Interviewer: The target is the HSR domain of mouse Component of Sp100-rs.

Target sequence: GSPRMSTEQENTEMHLIECMLKHFKIQKVAISNAIRSTFPFLESLRDREFITGKMYEDLLDSCRSLVPVDKVIYRALEELEKKFDMTVLCKLFNEVNMEKYPDLNLLRRSFECGAK

Starting nanobody, with residues numbered sequentially along each chain: QLQLVESGGGLVQPGGSLRLSCEASGSFSIIALMAWYRQAPGKQRELVAWINYTRYTNYADSVKGRFTISRDNAKNTVYLQMNSLRPEDTAIYYCAADVWEDFEAREHWGKGTPVTVSS

Backbone model:
């Protein structure tokens, strides 16, 4: 028969992803407020191709047009939502971002608690 | 600790094909994104393709249409099917994985598998 253990493990992991996605959706505004400058957040996403070069340039053009940074970051978060799995959280809470954006610490903790 | 072991590299003629594999083993929580990178001598390491846990894929422009990334979540293995190979694809190919473990996000790397495309 089929490997029930790997199916059950995959279902458990998919449930976690779904819970984290729900929490990510709720927290996008708070995350965008925590990321108070575009560098290095947007460049790290472009460099790993989580956003396209075109989208990256559009987001920077918004900054040049005086759109507030938190709104520019929110647009980037909407793109990450479309391709969400635990990778998005890995990129968001990486060492560089945690050092640059200390307000992410409370948000990371909220994901840890929200996995219920 | 997580170990990533690449295999399937070798010497191939232009226009040929290779299939790379990378198996994750050891103690880990969830392997989210898995990716292939490559580094030619004297160049910076560059992304080739990534695939996330739900199988959303992304490819570097230089390989679109020629390479296909796939994964088997039950085996924690990622594959790279490389078709229509060109001399400029010659590089060491590295497997990478993003692991979510104990509220930490960590990127892990394999040791690489060499690919040479030459007549």
């Amino acid at each position: 028969g089929s490997p029930r253990m790997s199916t059950e493990q995959e279902n458990t992991e998919m449930h976690l992803i779904e819970c984290m996605l729900k929490h990510f959706k709720i927290q996008k505004v708070a995350i965008s407020n925590a990321i108070r400058s575009t560098f290095p957040f947007l460049e790290s996403l472009r460099d790993r191709e989580f956003i396209t070069g075109k989208m990256y340039e559009d987001l920077l053009d918004s900054c040049r047009s005086l759109v507030p940074v938190d709104k520019v970051i929110y647009r980037a978060l909407e793109e990450l939502e479309k391709k969400f799995d635990m990778t998005v959280l890995c990129k968001l809470f990486n060492e560089v971002n945690m050092e640059k954006y200390p307000d992410l610490n409370l948000l990371r903790r909220s994901f840890e608690c929200g996995a219920k | 600790q997580l170990q990533l072991v690449e295999s399937g590299g070798g010497l191939v003629q232009p226009g040929g094909s290779l299939r790379l594999s990378c198996e994750a083993s050891g103690s880990f929580s969830i392997i989210a994104l898995m990716a292939w990178y490559r580094q030619a001598p004297g160049k910076q390491r560059e992304l080739v393709a990534w695939i996330n846990y739900t199988r959303y894929t992304n490819y570097a422009d230089s390989v679109k249409g020629r390479f296909t990334i796939s994964r088997d979540n039950a085996k924690n293995t990622v594959y790279l099917q490389m078709n229509s190979l060109r001399p400029e694809d010659t590089a060491i190919y590295y497997c990478a994985a993003d692991v979510w473990e104990d509220f930490e996000a960590r990127e892990h790397w394999g040791k690489g598998t060499p690919v040479t495309v030459s007549s």

Designer: All structures and binding effects here are computed predictions, not experimental measurements.

Interviewer: What do I30Y and A32N in CDR1 do, together with V99F in CDR3?

Designer: Predicted affinity is far lower, with no reliable model of the complex. Originally, Ile30 rests against target Glu13, Ala32 sits on target Met86 and Thr87, and Val99 only grazes target Cys90. The larger side chains may crowd the interface, but none can be singled out.

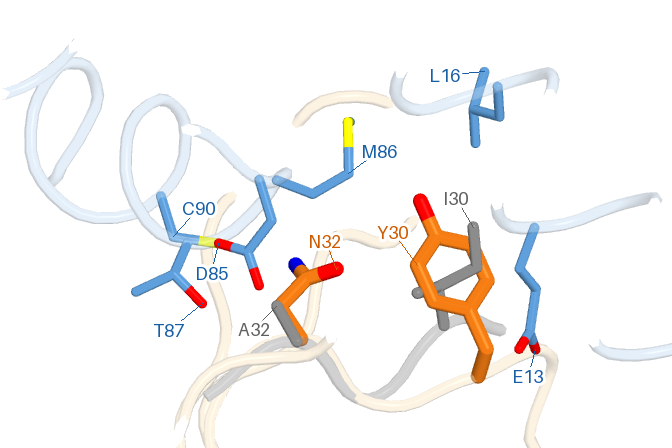
A32N and I30Y near target Glu13, Met86 and Thr87, with old side chains gray, new ones orange and target residues blue. In every panel, a dashed line is a polar contact in that particular model; some don't hold up in repeat predictions, and the text doesn't count them.

Interviewer: What about N58H in CDR2?

Designer: Computed binding goes up sharply. Histidine keeps asparagine's hydrogen bond to target Glu49 and also lies against that residue, so its ring plausibly adds contact while satisfying the carboxylate. The binder's Trp50 shifts its hydrogen bond from the backbone of target Arg48 to that of Glu49. This becomes the best design so far.

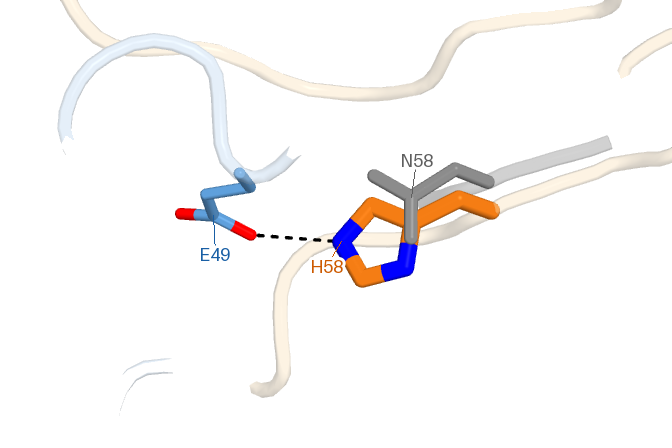
N58H beside target Glu49.

Interviewer: And N52Y with H58N, both in CDR2?

Designer: That variant is a far poorer predicted binder, and its placement is uncertain. Asn52 had hydrogen-bonded to the backbone of target Lys83 and touched target Asp85. Tyrosine may be too large there, though losing His58 could also account for the drop.

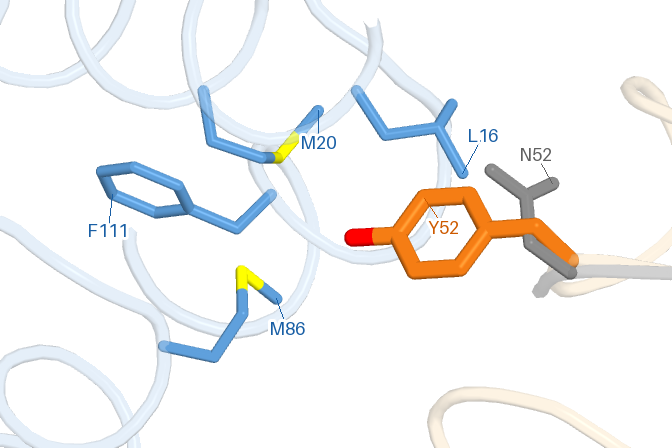
N52Y with target Leu16, Met20, Met86 and Phe111, the old binder overlaid on the new pose.

Interviewer: How does D98Q in CDR3 fare?

Designer: It is predicted to weaken binding greatly. Asp98 forms a salt bridge with target Lys91, which neutral glutamine cannot reproduce. The variant has no dependable bound structure, but the lost charge is a likely cause.

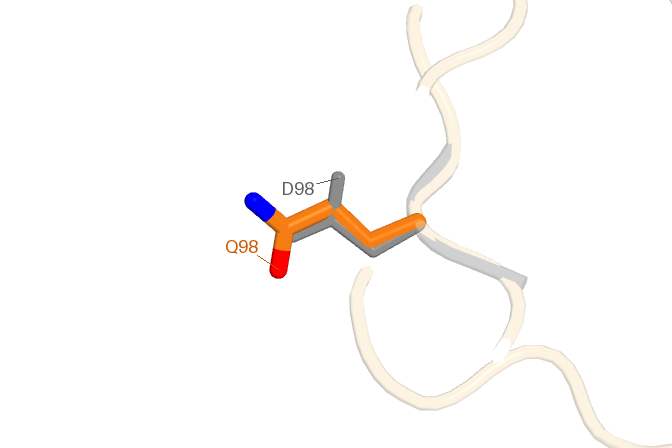
D98Q, with the old binder overlaid on the new pose.

Interviewer: What happens with N52Q in CDR2 and A105F in CDR3?

Designer: Predicted binding is reduced. Gln52 keeps the bond to the backbone of target Lys83 and adds one to Asp85. Phe105 reaches target Leu89, Phe93 and Arg108, beyond alanine's contact with Cys90. However, the binder's Ala32 loses contact with target Thr87, and its Leu33 loses a backbone hydrogen bond there. The extra bulk may displace CDR1.

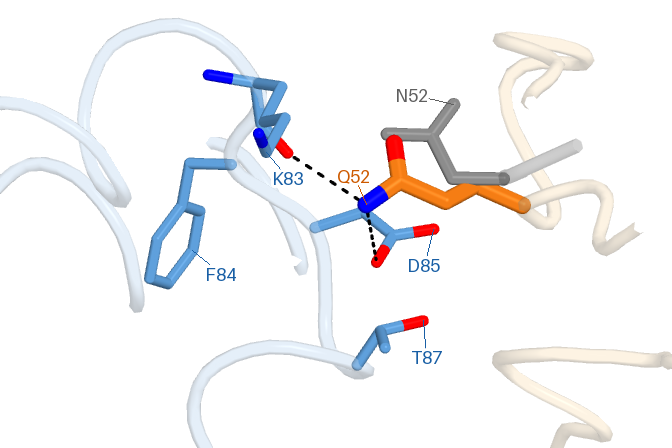
N52Q among target Lys83, Phe84, Asp85 and Thr87.

Interviewer: Suppose CDR3 takes D98E and F103G.

Designer: Computed binding goes down steeply, leaving no trustworthy pose. Glutamate keeps the charge that pairs with target Lys91 but lengthens the side chain, while glycine removes the ring that lay on target Phe111 and Glu112. This pair alone cannot show which matters.

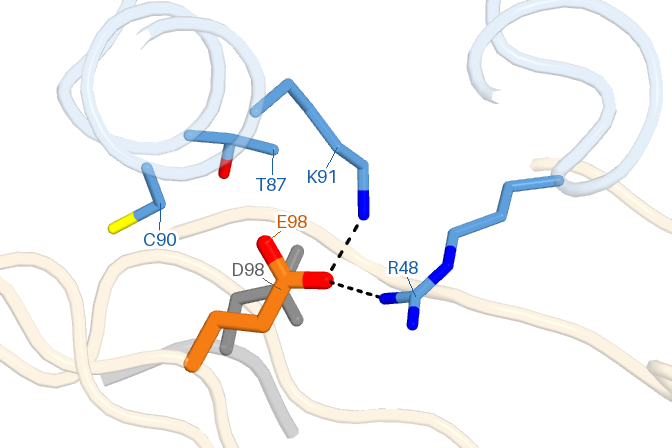
D98E near target Arg48, Thr87, Cys90 and Lys91.

Interviewer: What about A32L and L33K in CDR1, with F103N in CDR3?

Designer: Predicted affinity is much lower, and the binding mode is unresolved. Leu33 had rested on target Phe50 and Thr87, where lysine might bury a charge. Leucine may also overfill Ala32's place against target Met86, and asparagine gives up the aromatic contact with target Phe111.

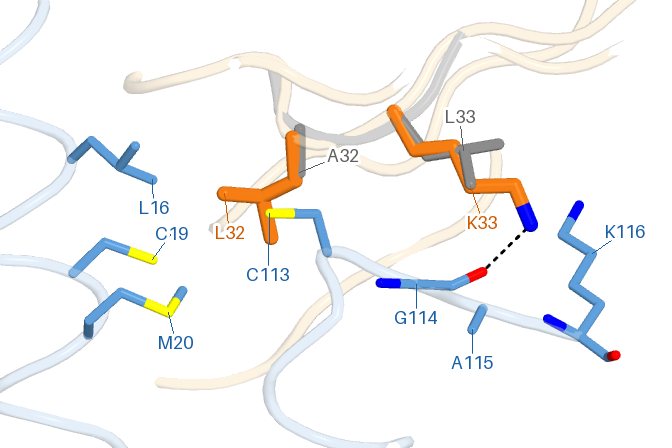
L33K and A32L with target Leu16, Cys19, Met20 and Cys113, the old binder overlaid on the new pose.

Interviewer: And D98E by itself?

Designer: Predicted binding is essentially unchanged. Glu98 forms salt bridges with target Arg48 as well as Lys91, but the binder's Ala32 contact and Leu33 backbone bond with target Thr87 disappear. Gains and losses may cancel. Set beside D98Q, this suggests that charge matters more than length here. The best design so far keeps Asp98.

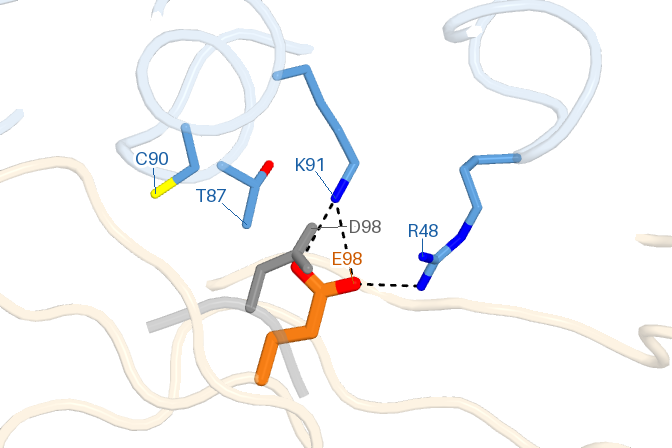
D98E with target Arg48, Thr87, Cys90 and Lys91.

Interviewer: What do A32R, L33T and F103V do?

Designer: They make a much poorer predicted binder, with no credible bound arrangement. Arginine puts a long, charged chain where alanine met target Met86 and Thr87. The other mutations shrink side chains that reached target Phe50 and Phe111. Either crowding or lost hydrophobic contact could contribute.

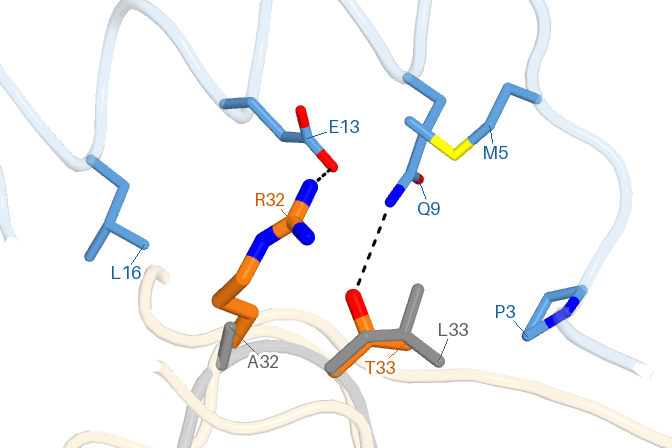
A32R and L33T with target Met5, Gln9, Glu13 and Leu16, the old binder overlaid on the new pose.

Interviewer: Back in CDR2, how about N52S with H58N?

Designer: Predicted binding is greatly reduced. Ser52 hydrogen-bonds to target Asp85 but gives up the bond to the Lys83 backbone, while Asn58 still engages target Glu49. The binder's Leu33 loses its contact with target Phe50 and its backbone bond to Thr87. Those losses may matter, but serine's effect cannot be separated from the removal of histidine.

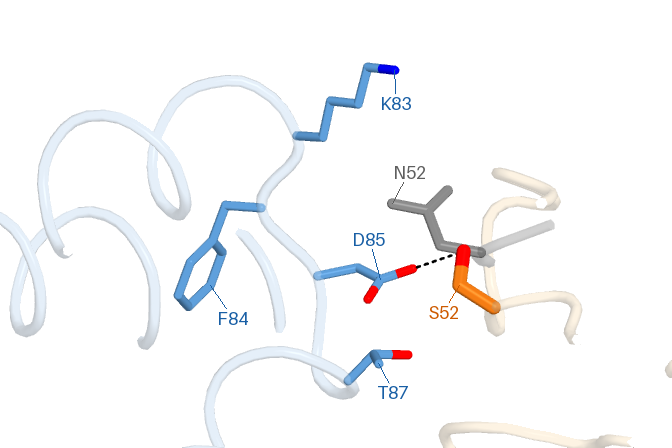
N52S among target Lys83, Phe84, Asp85 and Thr87.

Interviewer: And N52T with T54K, in the same loop?

Designer: Predicted affinity is higher. Thr52 hydrogen-bonds to target Asp85 and fits against it and Thr87. Where Thr54 touched only target Met14, Lys54 also lies along Ile17 and Asp85, bonds to the backbone of target Phe84, and bonds to Asp85 through its own backbone. Its long hydrocarbon stem and polar tip seem to suit this mixed surface, although the binder's Leu33 loses some contacts. Both mutations join His58 in the best design so far.

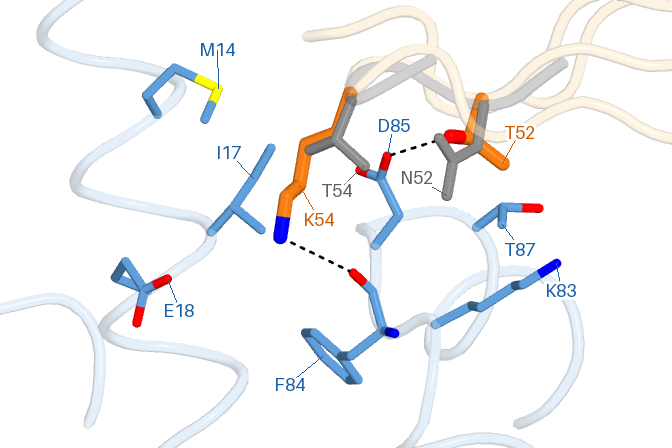
T54K and N52T near target Met14, Ile17, Phe84, Asp85 and Thr87.

Interviewer: What follows from F28I in CDR1, plus K54T and H58N?

Designer: Computed binding goes down. Thr54 bonds to target Asp85 but no longer reaches Ile17 or Phe84, and Asn58 keeps only the hydrogen bond to target Glu49. Ile28 just brushes target Gln9, where phenylalanine had no stable partner. The two CDR2 reversions seem the likelier cause.

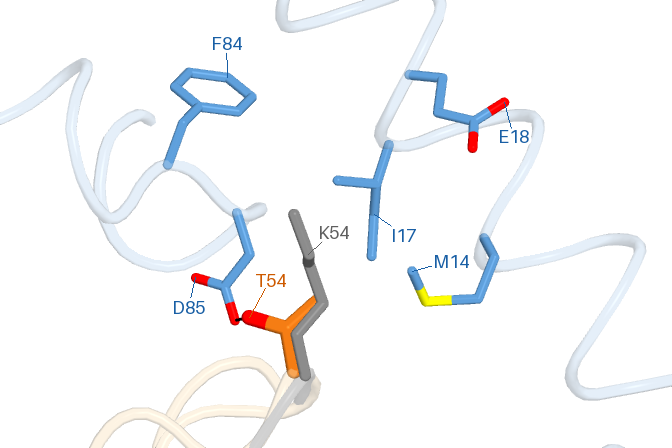
K54T near target Met14, Ile17, Phe84 and Asp85.

Interviewer: How does A105P in CDR3 compare?

Designer: Predicted affinity is about the same. Proline keeps alanine's contact with target Cys90 and adds Phe93. A compact ring appears to fit without a clear benefit, so Ala105 stays.

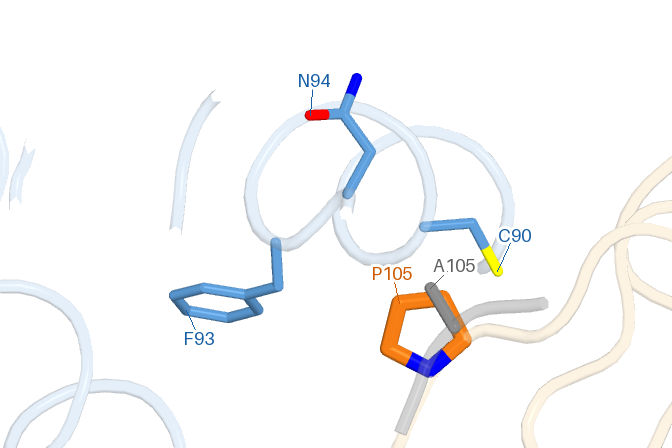
A105P beside target Cys90, Phe93 and Asn94.

Interviewer: What about F103G alone?

Designer: Computed binding holds roughly steady. The ring's contacts with target Phe111, Glu112 and Ala115 vanish, but the glycine backbone bonds to target Arg108, and the binder's Arg106 pairs with target Glu95, perhaps compensating. Phe103 is retained. D98E and F103G are thus each tolerated singly, though in different backgrounds, and the contacts do not explain their large joint loss.

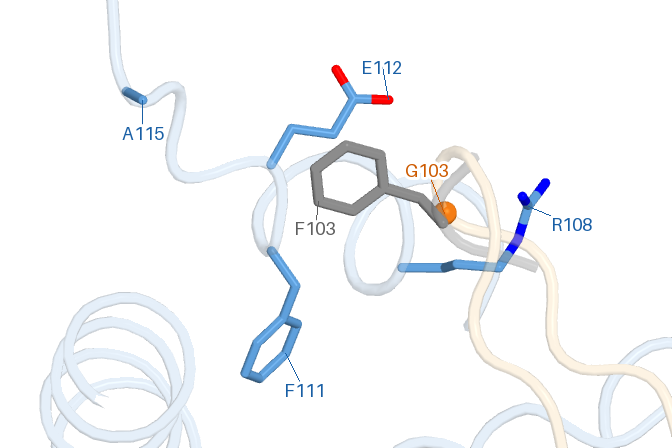
F103G near target Arg108, Phe111, Glu112 and Ala115.

Interviewer: Take one mutation in each CDR: A32M, Y53L and E107W.

Designer: Together they are predicted to weaken binding severely, and the complex cannot be modelled reliably. Tyr53 had hydrogen-bonded to target Glu13 while covering Met14 and Ile17, and leucine lacks both its hydroxyl and its ring. Tryptophan removes Glu107's salt bridge with target Arg48, and methionine may crowd position 32. Any of these could be costly.

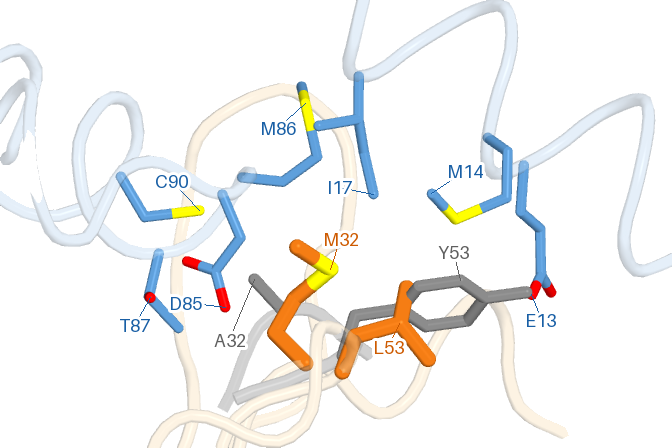
Y53L and A32M near target Glu13, Met14, Ile17, Met86 and Thr87.

Interviewer: What about D98E, V99Q and D102R, all in CDR3?

Designer: Predicted binding is improved. Glu98 keeps the contact with target Cys90 and the salt bridge with Lys91, and adds a hydrogen bond to Thr87. Gln99, like valine, only skims target Cys90, and neither residue at 102 has a lasting contact. Since D98E alone was neutral in an earlier background, the new bond is at most a tentative explanation. All three enter the best design so far.

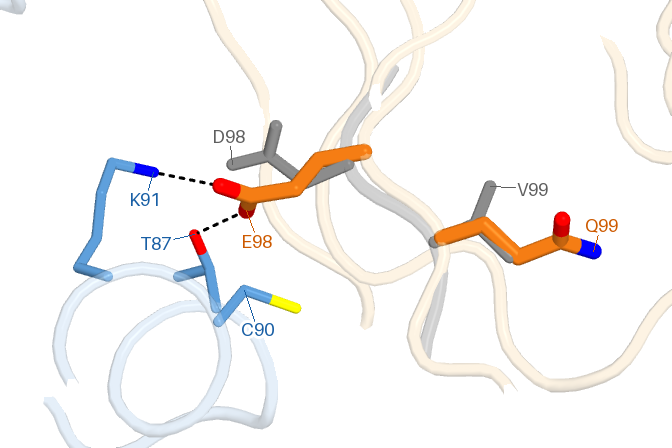
D98E and V99Q beside target Thr87, Cys90 and Lys91.

Interviewer: What does T52R do in CDR2?

Designer: It gives far lower predicted affinity, with no well-defined pose. Threonine had fitted against target Asp85 and Thr87. Arginine could in principle pair with that aspartate, but it is probably too long for the space.

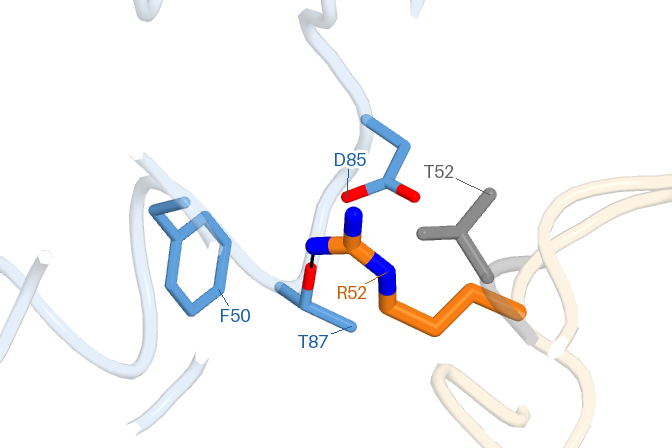
T52R near target Phe50, Asp85 and Thr87.

Interviewer: And F28T, H58N and E104R, across the three CDRs?

Designer: Predicted binding is about unchanged. Position 28 still has no regular partner, and Asn58 keeps the hydrogen bond to target Glu49 without histidine's packing. Arg104 forms a salt bridge with target Glu95, where glutamate had no stable contact, and the binder's Arg102 pairs with target Glu112. These may offset the loss of histidine. The variant is not carried forward.

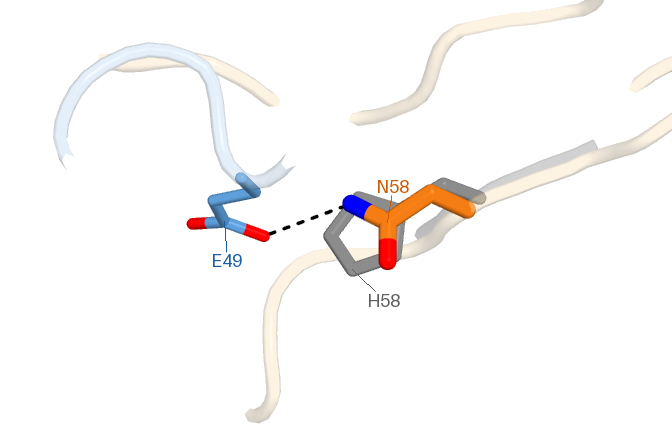
H58N beside target Glu49.

Interviewer: Which design is best overall?

Designer: The one carrying N52T, T54K, N58H, D98E, V99Q and D102R. It is a far better predicted binder than the start, with a confidently modelled interface.

Its sequence is: QLQLVESGGGLVQPGGSLRLSCEASGSFSIIALMAWYRQAPGKQRELVAWITYKRYTHYADSVKGRFTISRDNAKNTVYLQMNSLRPEDTAIYYCAAEQWERFEAREHWGKGTPVTVSS

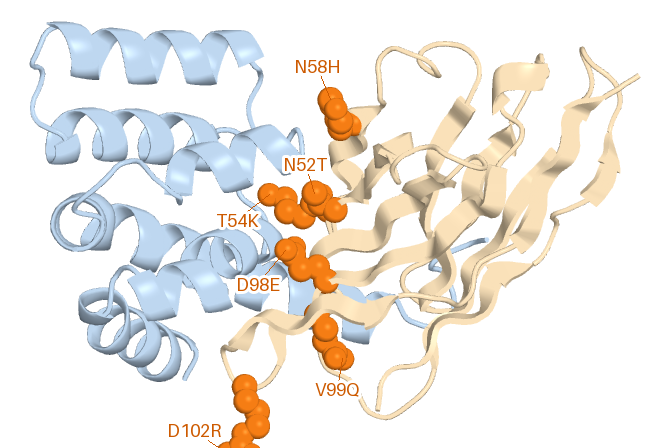
The whole final complex, with the target pale blue, the binder pale orange and side chains that differ from the start as orange spheres.

Interviewer: What does this target want from a binder?

Designer: In CDR2, the predictions favor compact Thr52 against target Asp85, paired with Lys54 along target Met14 and Ile17. They favor histidine at 58 against target Glu49, the only gain traced to a single mutation. In CDR3, they favor an acid at 98 facing target Lys91.

The modelled interface also rests on binder residues never varied alone: Trp50 on target Phe50, Tyr53 on target Glu13, Met14 and Ile17, and Trp100 on the target's hydrophobic Met86, Leu89, Cys90 and Phe93. The binder's Arg55 and Glu107 form salt bridges with target Glu10 and Arg48, respectively. Positions 103 and 105 each tolerate some change.

The predictions argue against long or bulky side chains at 52 and against neutralizing 98. They also favor keeping 32 small and 33 hydrophobic near target Met86 and Thr87, although that evidence comes only from combined mutations.